Designing a minibinder against an HPt domain-containing protein from Verrucomicrobiota

This site poses a problem of mixed chemistry: its helices set nonpolar side chains among acidic, basic and small polar ones. A binder must fit that patchwork while compensating for the water it strips from polar groups.

Target sequence: MTKNLRKEIDEVSTKLKGLYRDIGKDGTMELVADFLESTPERLNEMLESLNSPDLKNLRRLAHSYRSVCQIYGLNLMSSICTDLEKSALEEDKVSSEKLVKELKELFRAVVPVMKGNHCSKEMGEK

Starting binder, 63 residues: NPKARRLARNKRIYLLLKRIIKRAKKKPPAPGKPITESVLQLMDAAADMKADLQEDEEEEEEQ

Predicted structure:
């Protein structure tokens, strides 16, 4: 596990505890469920958008996903979305494809943290 | 339609955020603190989603 990935996972864990405290179990679980269900769709649509005549839709997808990532303290993923917005605006398909693949890899790494840790602690486990 | 798919998803999360924010404002977690840092961050995300939806709607009307 790389140092940057470990930092991302720690930040997500901390943020989820804060959400659990501030908006409760039901609100946090609704947000997490939406993130886990929608992200594969977003990433697939980003990859599809690389084949479009222009990268306008890709830029919009990156902009929206950046905002979603910020909810969970996914600072590395949010930073990649910022870079993706820029590369898409510049019509740079090569850089854009690389950045989407990086998002996909990072998402796969954070999924276990978002599915597991906060729920166990909320139910009063020692 | 890729654009319609993106807009529907953004509207879904916008409405989810608004519902959660409204619920959180009715039940503050601490005395004298009606809005927490987490809720403020959700409000920022909701504003971003709303702005993105409005920009896309304006584009649709021009076409």
């Amino acid at each position: 596990m790389t140092k940057n990935l470990r930092k991302e996972i720690d930040e997500v864990s901390t943020k989820l505890k804060g959400l659990y405290r501030d908006i409760g179990k039901d609100g946090t679980m609704e947000l997490v469920a939406d993130f886990l269900e929608s992200t594969p769709e977003r990433l697939n649509e980003m990859l599809e958008s690389l084949n479009s005549p222009d990268l306008k839709n890709l830029r919009r997808l990156a902009h929206s996903y950046r905002s979603v990532c910020q909810i969970y303290g996914l600072n590395l993923m949010s930073s990649i979305c910022t870079d993706l917005e820029k590369s898409a605006l510049e019509e740079d398909k090569v850089s854009s494809e690389k950045l989407v693949k990086e998002l996909k890899e990072l998402f796969r790494a954070v999924v276990p943290v978002m599915k597991g840790n906060h729920c166990s602690k909320e139910m009063g486990e020692k | 339609n890729p654009k319609a798919r993106r807009l529907a998803r953004n509207k879904r999360i916008y409405l989810l955020l608004k519902r959660i924010i409204k619920r959180a404002k009715k039940k503050p977690p601490a005395p004298g603190k009606p809005i927490t840092e987490s809720v403020l961050q959700l409000m920022d995300a909701a504003a971003d989603m709303k702005a993105d939806l409005q920009e896309d709607e304006e584009e649709e009307e021009e076409q």

All structures and binding changes here are a computer model's predictions, not laboratory observations. Each trial mutates the parent sequence, meaning the best binder so far, and is compared with it. Residues belong to the binder unless assigned to the target.

1. What does L40Q do at a helix 2 position with no lasting target contact? Prediction: Computed binding is about unchanged, and the parent sequence stays. Glutamine also makes no lasting contact, which probably explains the tolerance.

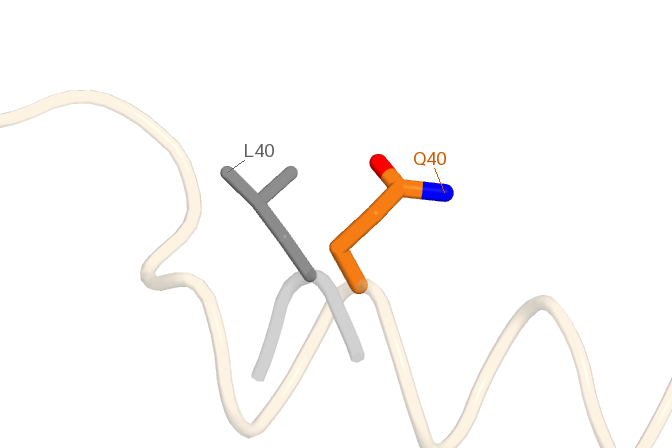
L40Q, with the old side chain gray and the new one orange; target residues, blue in close-ups, are too distant to appear here. These views use one predicted model apiece and draw its polar contacts as dashes; the text follows the consensus of the predictions, so the two can differ.

2. How does R5N/L17V/L42K fare? In helix 1, R5 touches target E45 and pairs with target E48, while L17 grazes target L31 and I71. In helix 2, L42 rests against target I23, L31 and I71. Prediction: It ranks far worse and is dropped. N5 disengages, V17 remains marginal, and K42 only brushes target K15 and I71. Putting a charge against nonpolar surface is a plausible cost, though these mutations are not tested separately.

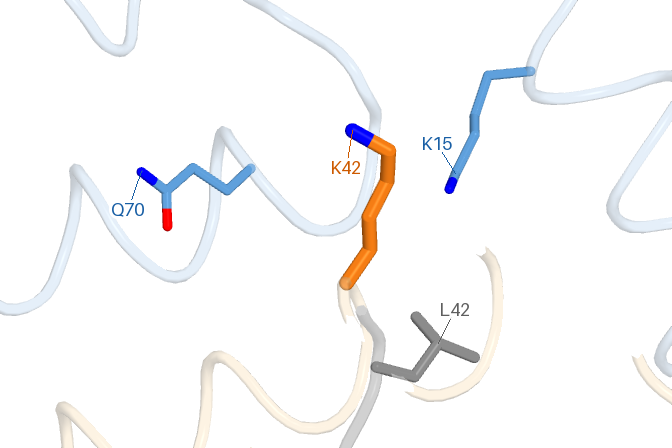
L42K near target K15 and Q70, with the old binder overlaid on the new pose.

3. What follows from N10D, where the helix 1 asparagine hydrogen-bonds to target S64? Prediction: Computed binding goes up, and N10D enters the parent sequence. Aspartate keeps that bond and adds a salt bridge to target R42. Elsewhere, S38 gains contacts with target G18, L19 and D22, while some other helix 2 contacts lapse. The benefit could come from the charge pairing or from this wider adjustment.

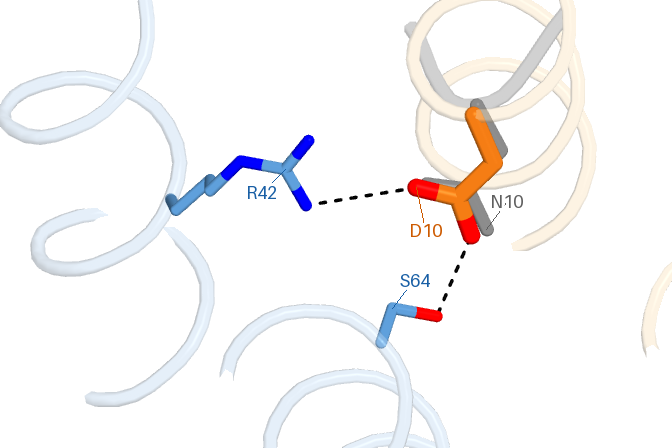
N10D with target R42 and S64.

4. What is the effect of L17I/A24L/D56L? L17 leans on target I71, A24 in helix 1 skims target D22 and I23, and D56 in helix 2 forms a salt bridge with target R60. Prediction: The set ranks worse and is discarded. L24 reaches target I23, but I17 makes only glancing contact and L56 cannot form the bridge. Those losses may outweigh the added packing.

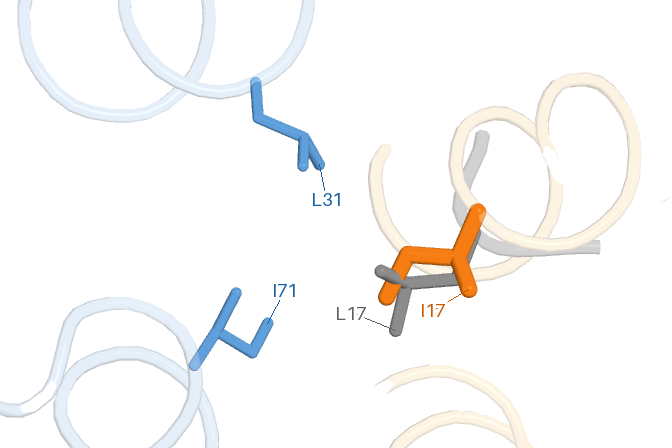
L17I with target L31 and I71.

5. How does A24G/V39A/D52I compare? A24 and helix 2 residue V39 lightly touch target D22 and I23, and D52, also in helix 2, hydrogen-bonds to target H63. Prediction: Computed binding goes down, so the parent sequence stands. G24 and A39 lose contact, while I52 lies against target H63 and S64 without the hydrogen bond. L42 also leaves target L31. Either thinner packing or the missing bond could contribute.

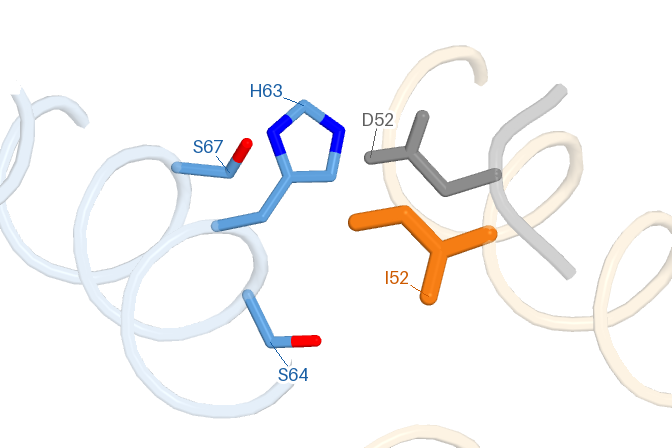
D52I with target H63, S64 and S67.

6. What happens with R5K/L42V/D56E? R5 pairs with target E45, L42 nestles among target L19, I23 and L31, and D56 pairs with target R60. Prediction: The combination is predicted to be harmful and is not kept. Both salt bridges survive, but V42 only grazes target L19 and I71, and R23 and S38 lose polar contacts. Valine may be too short for this patch, although its effect is not isolated.

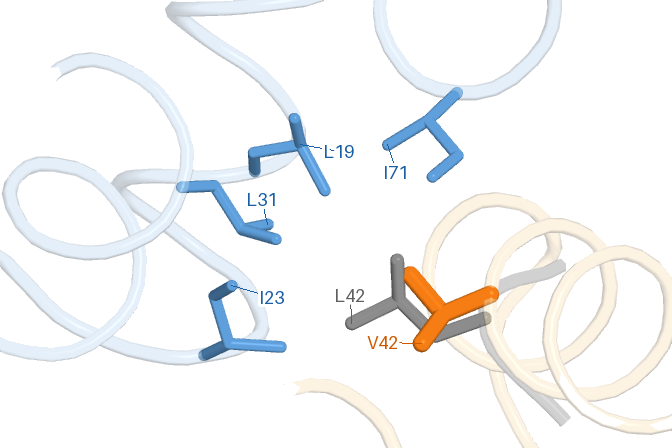
L42V with target L19, I23, L31 and I71.

7. What does M49F do, given that the helix 2 methionine lies against target S67 and V68? Prediction: It ranks about the same and is not adopted. The ring covers the same residues, apparently doing much the same nonpolar job.

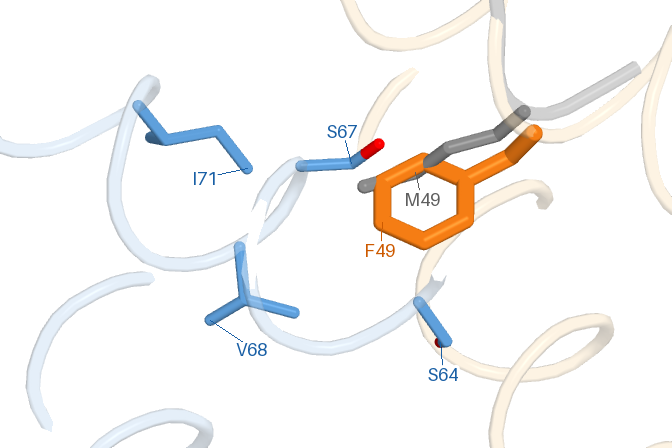
M49F with target S64, S67, V68 and I71.

8. How does D56Q fare in place of an aspartate salt-bridged to target R60? Prediction: Computed binding holds about level, and D56 stays. Glutamine loses the bridge but rests against target R60, suggesting that this charge pair is dispensable.

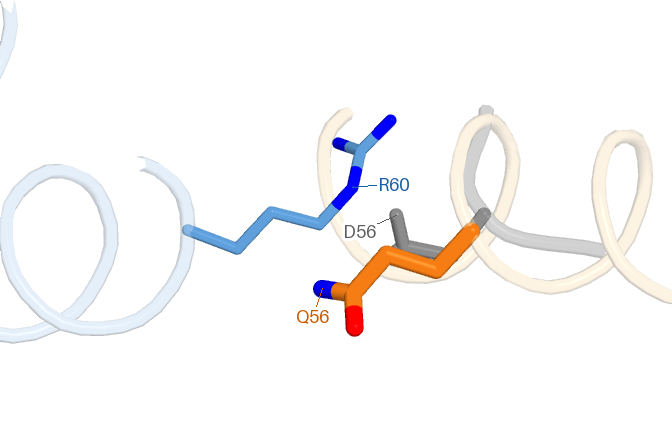
D56Q with target R60.

9. What comes of I13F/M49F/D56E? I13 in helix 1 scarcely reaches target L31, D34 and R42, M49 contacts target S67 and V68, and D56 pairs with target R60. Prediction: The design ranks better and becomes the parent sequence. F13 settles against target D34, V68 and I71, F49 extends to target S64, and E56 lies along target R60 while keeping the bridge. Larger side chains may fill the interface more fully together. No single mutation earns the credit, and M49F alone is neutral.

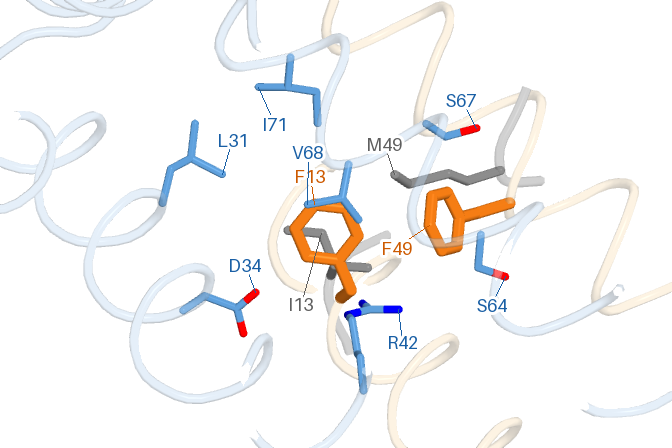
I13F and M49F with target residues including D34, S64, S67, V68 and I71.

10. What does D10T do where the aspartate bonds to target R42 and S64? Prediction: It is predicted to be harmless, but D10 stays. Threonine loses both bonds and only brushes target S64. The contacts do not explain this tolerance, which cautions against crediting the salt bridge alone for trial 3.

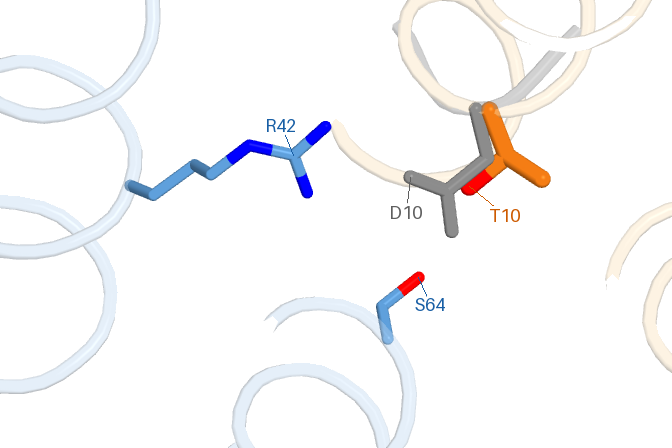
D10T with target R42 and S64.

11. How does D10P/F49L/E55K compare? D10 bonds to target R42 and S64, F49 covers target S64, S67 and V68, and E55 in helix 2 pairs with target R60. Prediction: Computed binding goes down sharply, and the set is rejected. None of the new residues holds a contact, and R5 and R6 lose bonds too. Proline may disturb helix 1, and lysine may be repelled by target R60, but the causes cannot be separated.

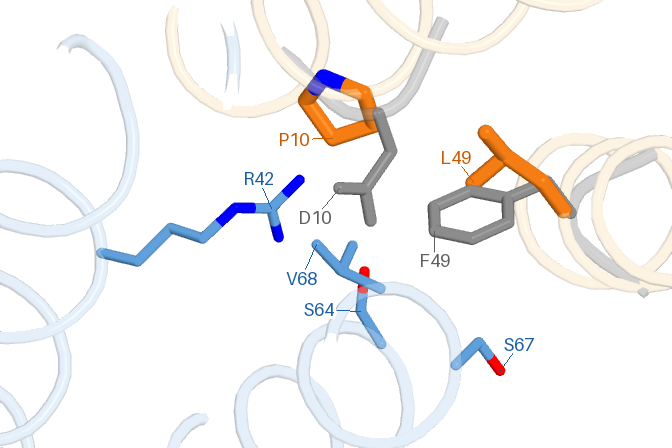
F49L and D10P with target R42, S64, S67 and V68.

12. What follows from I20L, where the helix 1 isoleucine meets target L31? Prediction: It ranks worse, so I20 remains. Leucine touches target G27 as well as L31, yet R5 loses target E45 and R6 stops packing against target R60. Different branching may shift the whole binder, at a cost that new contacts elsewhere do not repay.

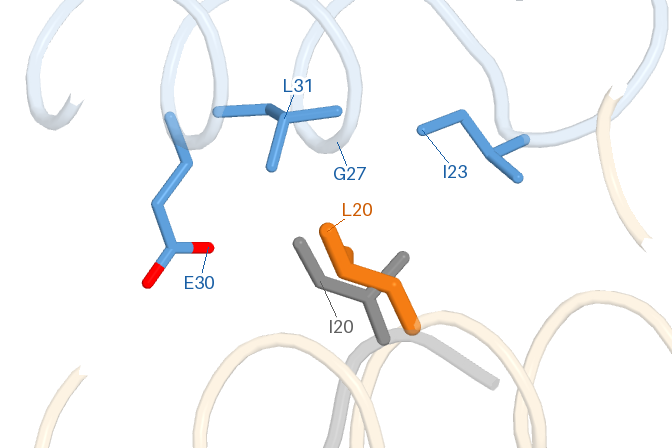
I20L with target I23, G27, E30 and L31.

13. What is the effect of R5K/S38Y/D52S? R5 pairs with target E45, and D52 bonds to target H63. S38, early in helix 2, fits against target L19 and hydrogen-bonds to target D22 and the backbone of target G18. Prediction: Computed binding goes down, and nothing carries forward. K5 keeps its bridge, S52 hardly reaches target H63, and Y38 trades serine's bonds for packing against target K15 and G18. Lost hydrogen bonds at either position are a likely cost.

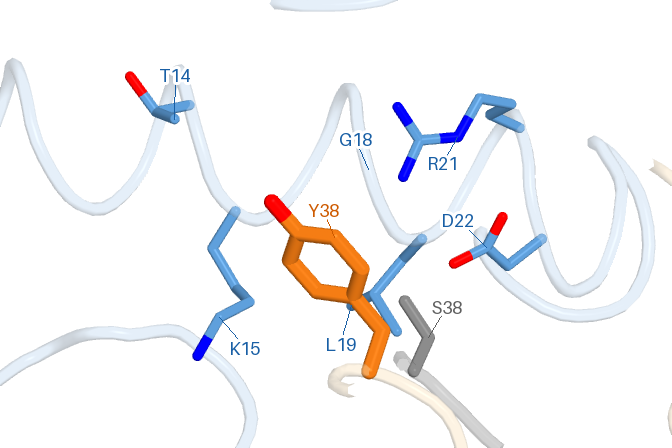
S38Y with target residues including K15, G18, L19 and D22.

14. What happens when F13V replaces the ring lying against target D34, V68 and I71? Prediction: The rank is about unchanged, and F13 stays. Valine only skims target D34 and R42. The contacts do not explain the tolerance, but the ring seems unnecessary for retaining the gain of trial 9.

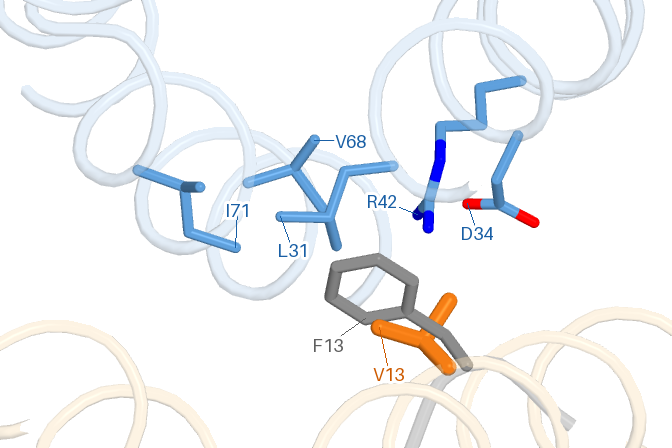
F13V with target L31, D34, R42, V68 and I71.

15. What does K11R do at a helix 1 position without persistent target contact? Prediction: The swap is predicted to be harmless and is not adopted. Arginine keeps the charge and also stays clear of the target, so probably has little to influence.

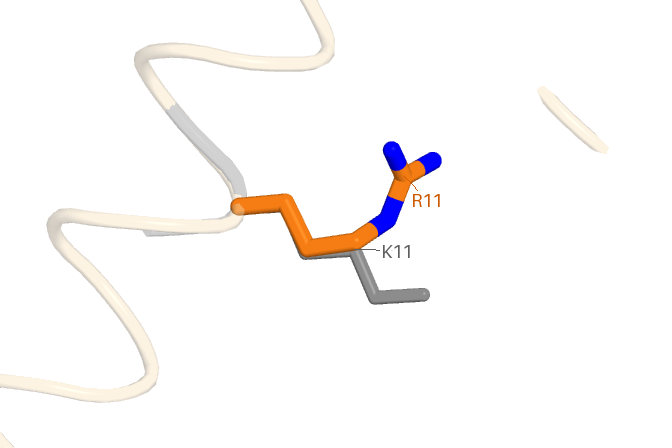
K11R, with no target residue near enough to show.

16. How does R5Y/A24L/S38Y fare? R5 pairs with target E45, A24 now rests on target I23, and S38 bonds to target G18 and D22. Prediction: It ranks far worse and is dropped. Y5 hydrogen-bonds to target E41 instead, L24 contacts target D22 and I23, and Y38 leans on target K15 and L19. The added bulk seems a poor exchange for the lost salt bridge and serine bonds.

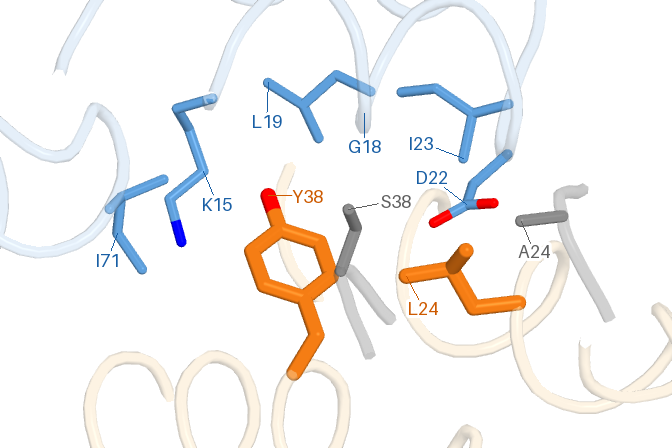
S38Y and A24L with target residues including K15, L19, D22 and I23.

17. What comes of A24E, where alanine touches target I23? Prediction: Computed binding barely moves, and A24 remains. Glutamate still meets target I23, perhaps through its methylene groups while its charge stays in water.

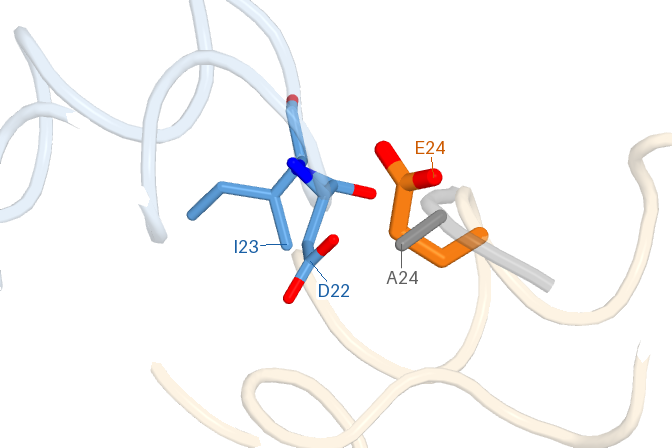
A24E with target D22 and I23.

18. How does R5Y/E37H/S38K compare? R5 pairs with target E45, E37 in helix 2 grazes target R21 and D22, and S38 bonds to target G18 and D22. Prediction: The set is predicted to be very harmful and is discarded. Y5 again turns to target E41, and H37 holds no contact. K38 touches target G18 and D22 without serine's bonds and brings positive charge near target K15. Repulsion may compound the lost bonds.

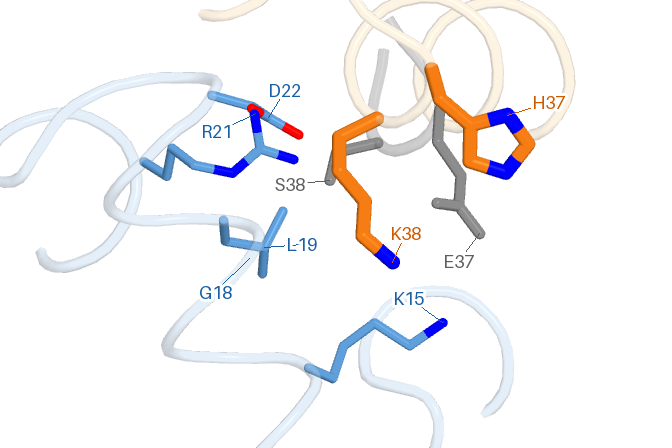
S38K and E37H with target K15, G18, L19, R21 and D22.

19. What does F49Y do where phenylalanine covers target S64, S67 and V68? Prediction: It ranks about level, leaving the parent sequence in place. Tyrosine hydrogen-bonds to target R42 and the backbone of target S64, but leaves target V68. The new bonds may merely offset lost packing and the cost of dehydrating the hydroxyl.

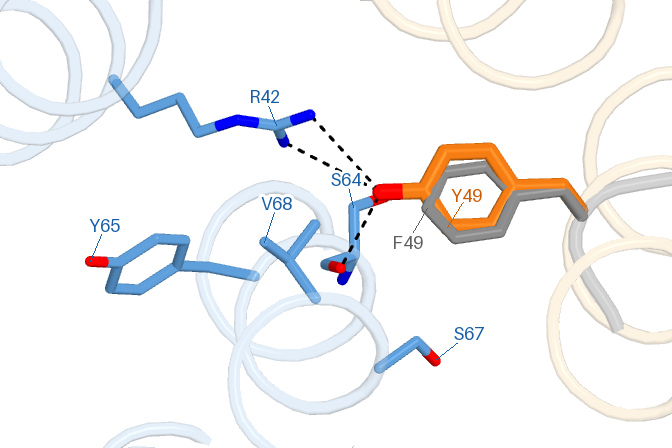
F49Y with target R42, S64, Y65, S67 and V68.

The best design overall carries N10D/I13F/M49F/D56E. It ranks far better than the start, and its interface is predicted with confidence.

Final binder: NPKARRLARDKRFYLLLKRIIKRAKKKPPAPGKPITESVLQLMDAAADFKADLQEEEEEEEEQ

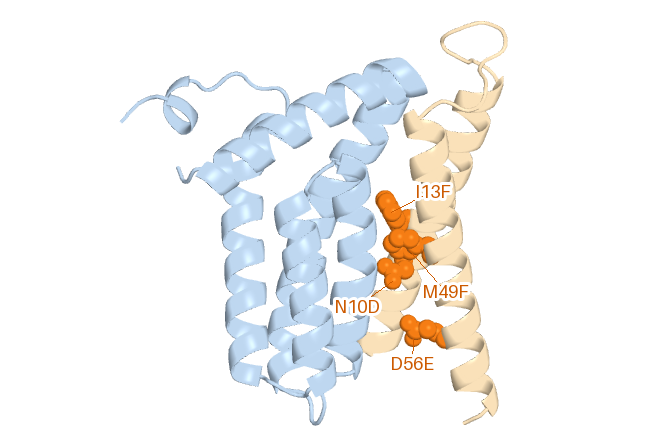
The final complex, with the target pale blue, the binder pale orange and the side chains that differ from the start as orange spheres.

The predictions favor a nonpolar center with matched polar edges. At the center, they prefer isoleucine to leucine at position 20, against target L31, and appear to favor L42 against target I23, L31 and I71. At the edges, they favor a small hydrogen-bonding S38 by target G18 and D22, a positive residue 5 by target E45, D52 by target H63, and acidic residues facing target R60. Apart from I20, these preferences rest on combined mutations.

Aspartate ranks above asparagine at position 10, though threonine serves about as well. F13, F49 and E56 are favored together, yet each position tolerates an alternative, as do positions 11, 24 and 40. The predictions argue against combinations that shorten or charge residue 42, enlarge residue 38, or put proline at position 10 and a positive charge opposite target R60.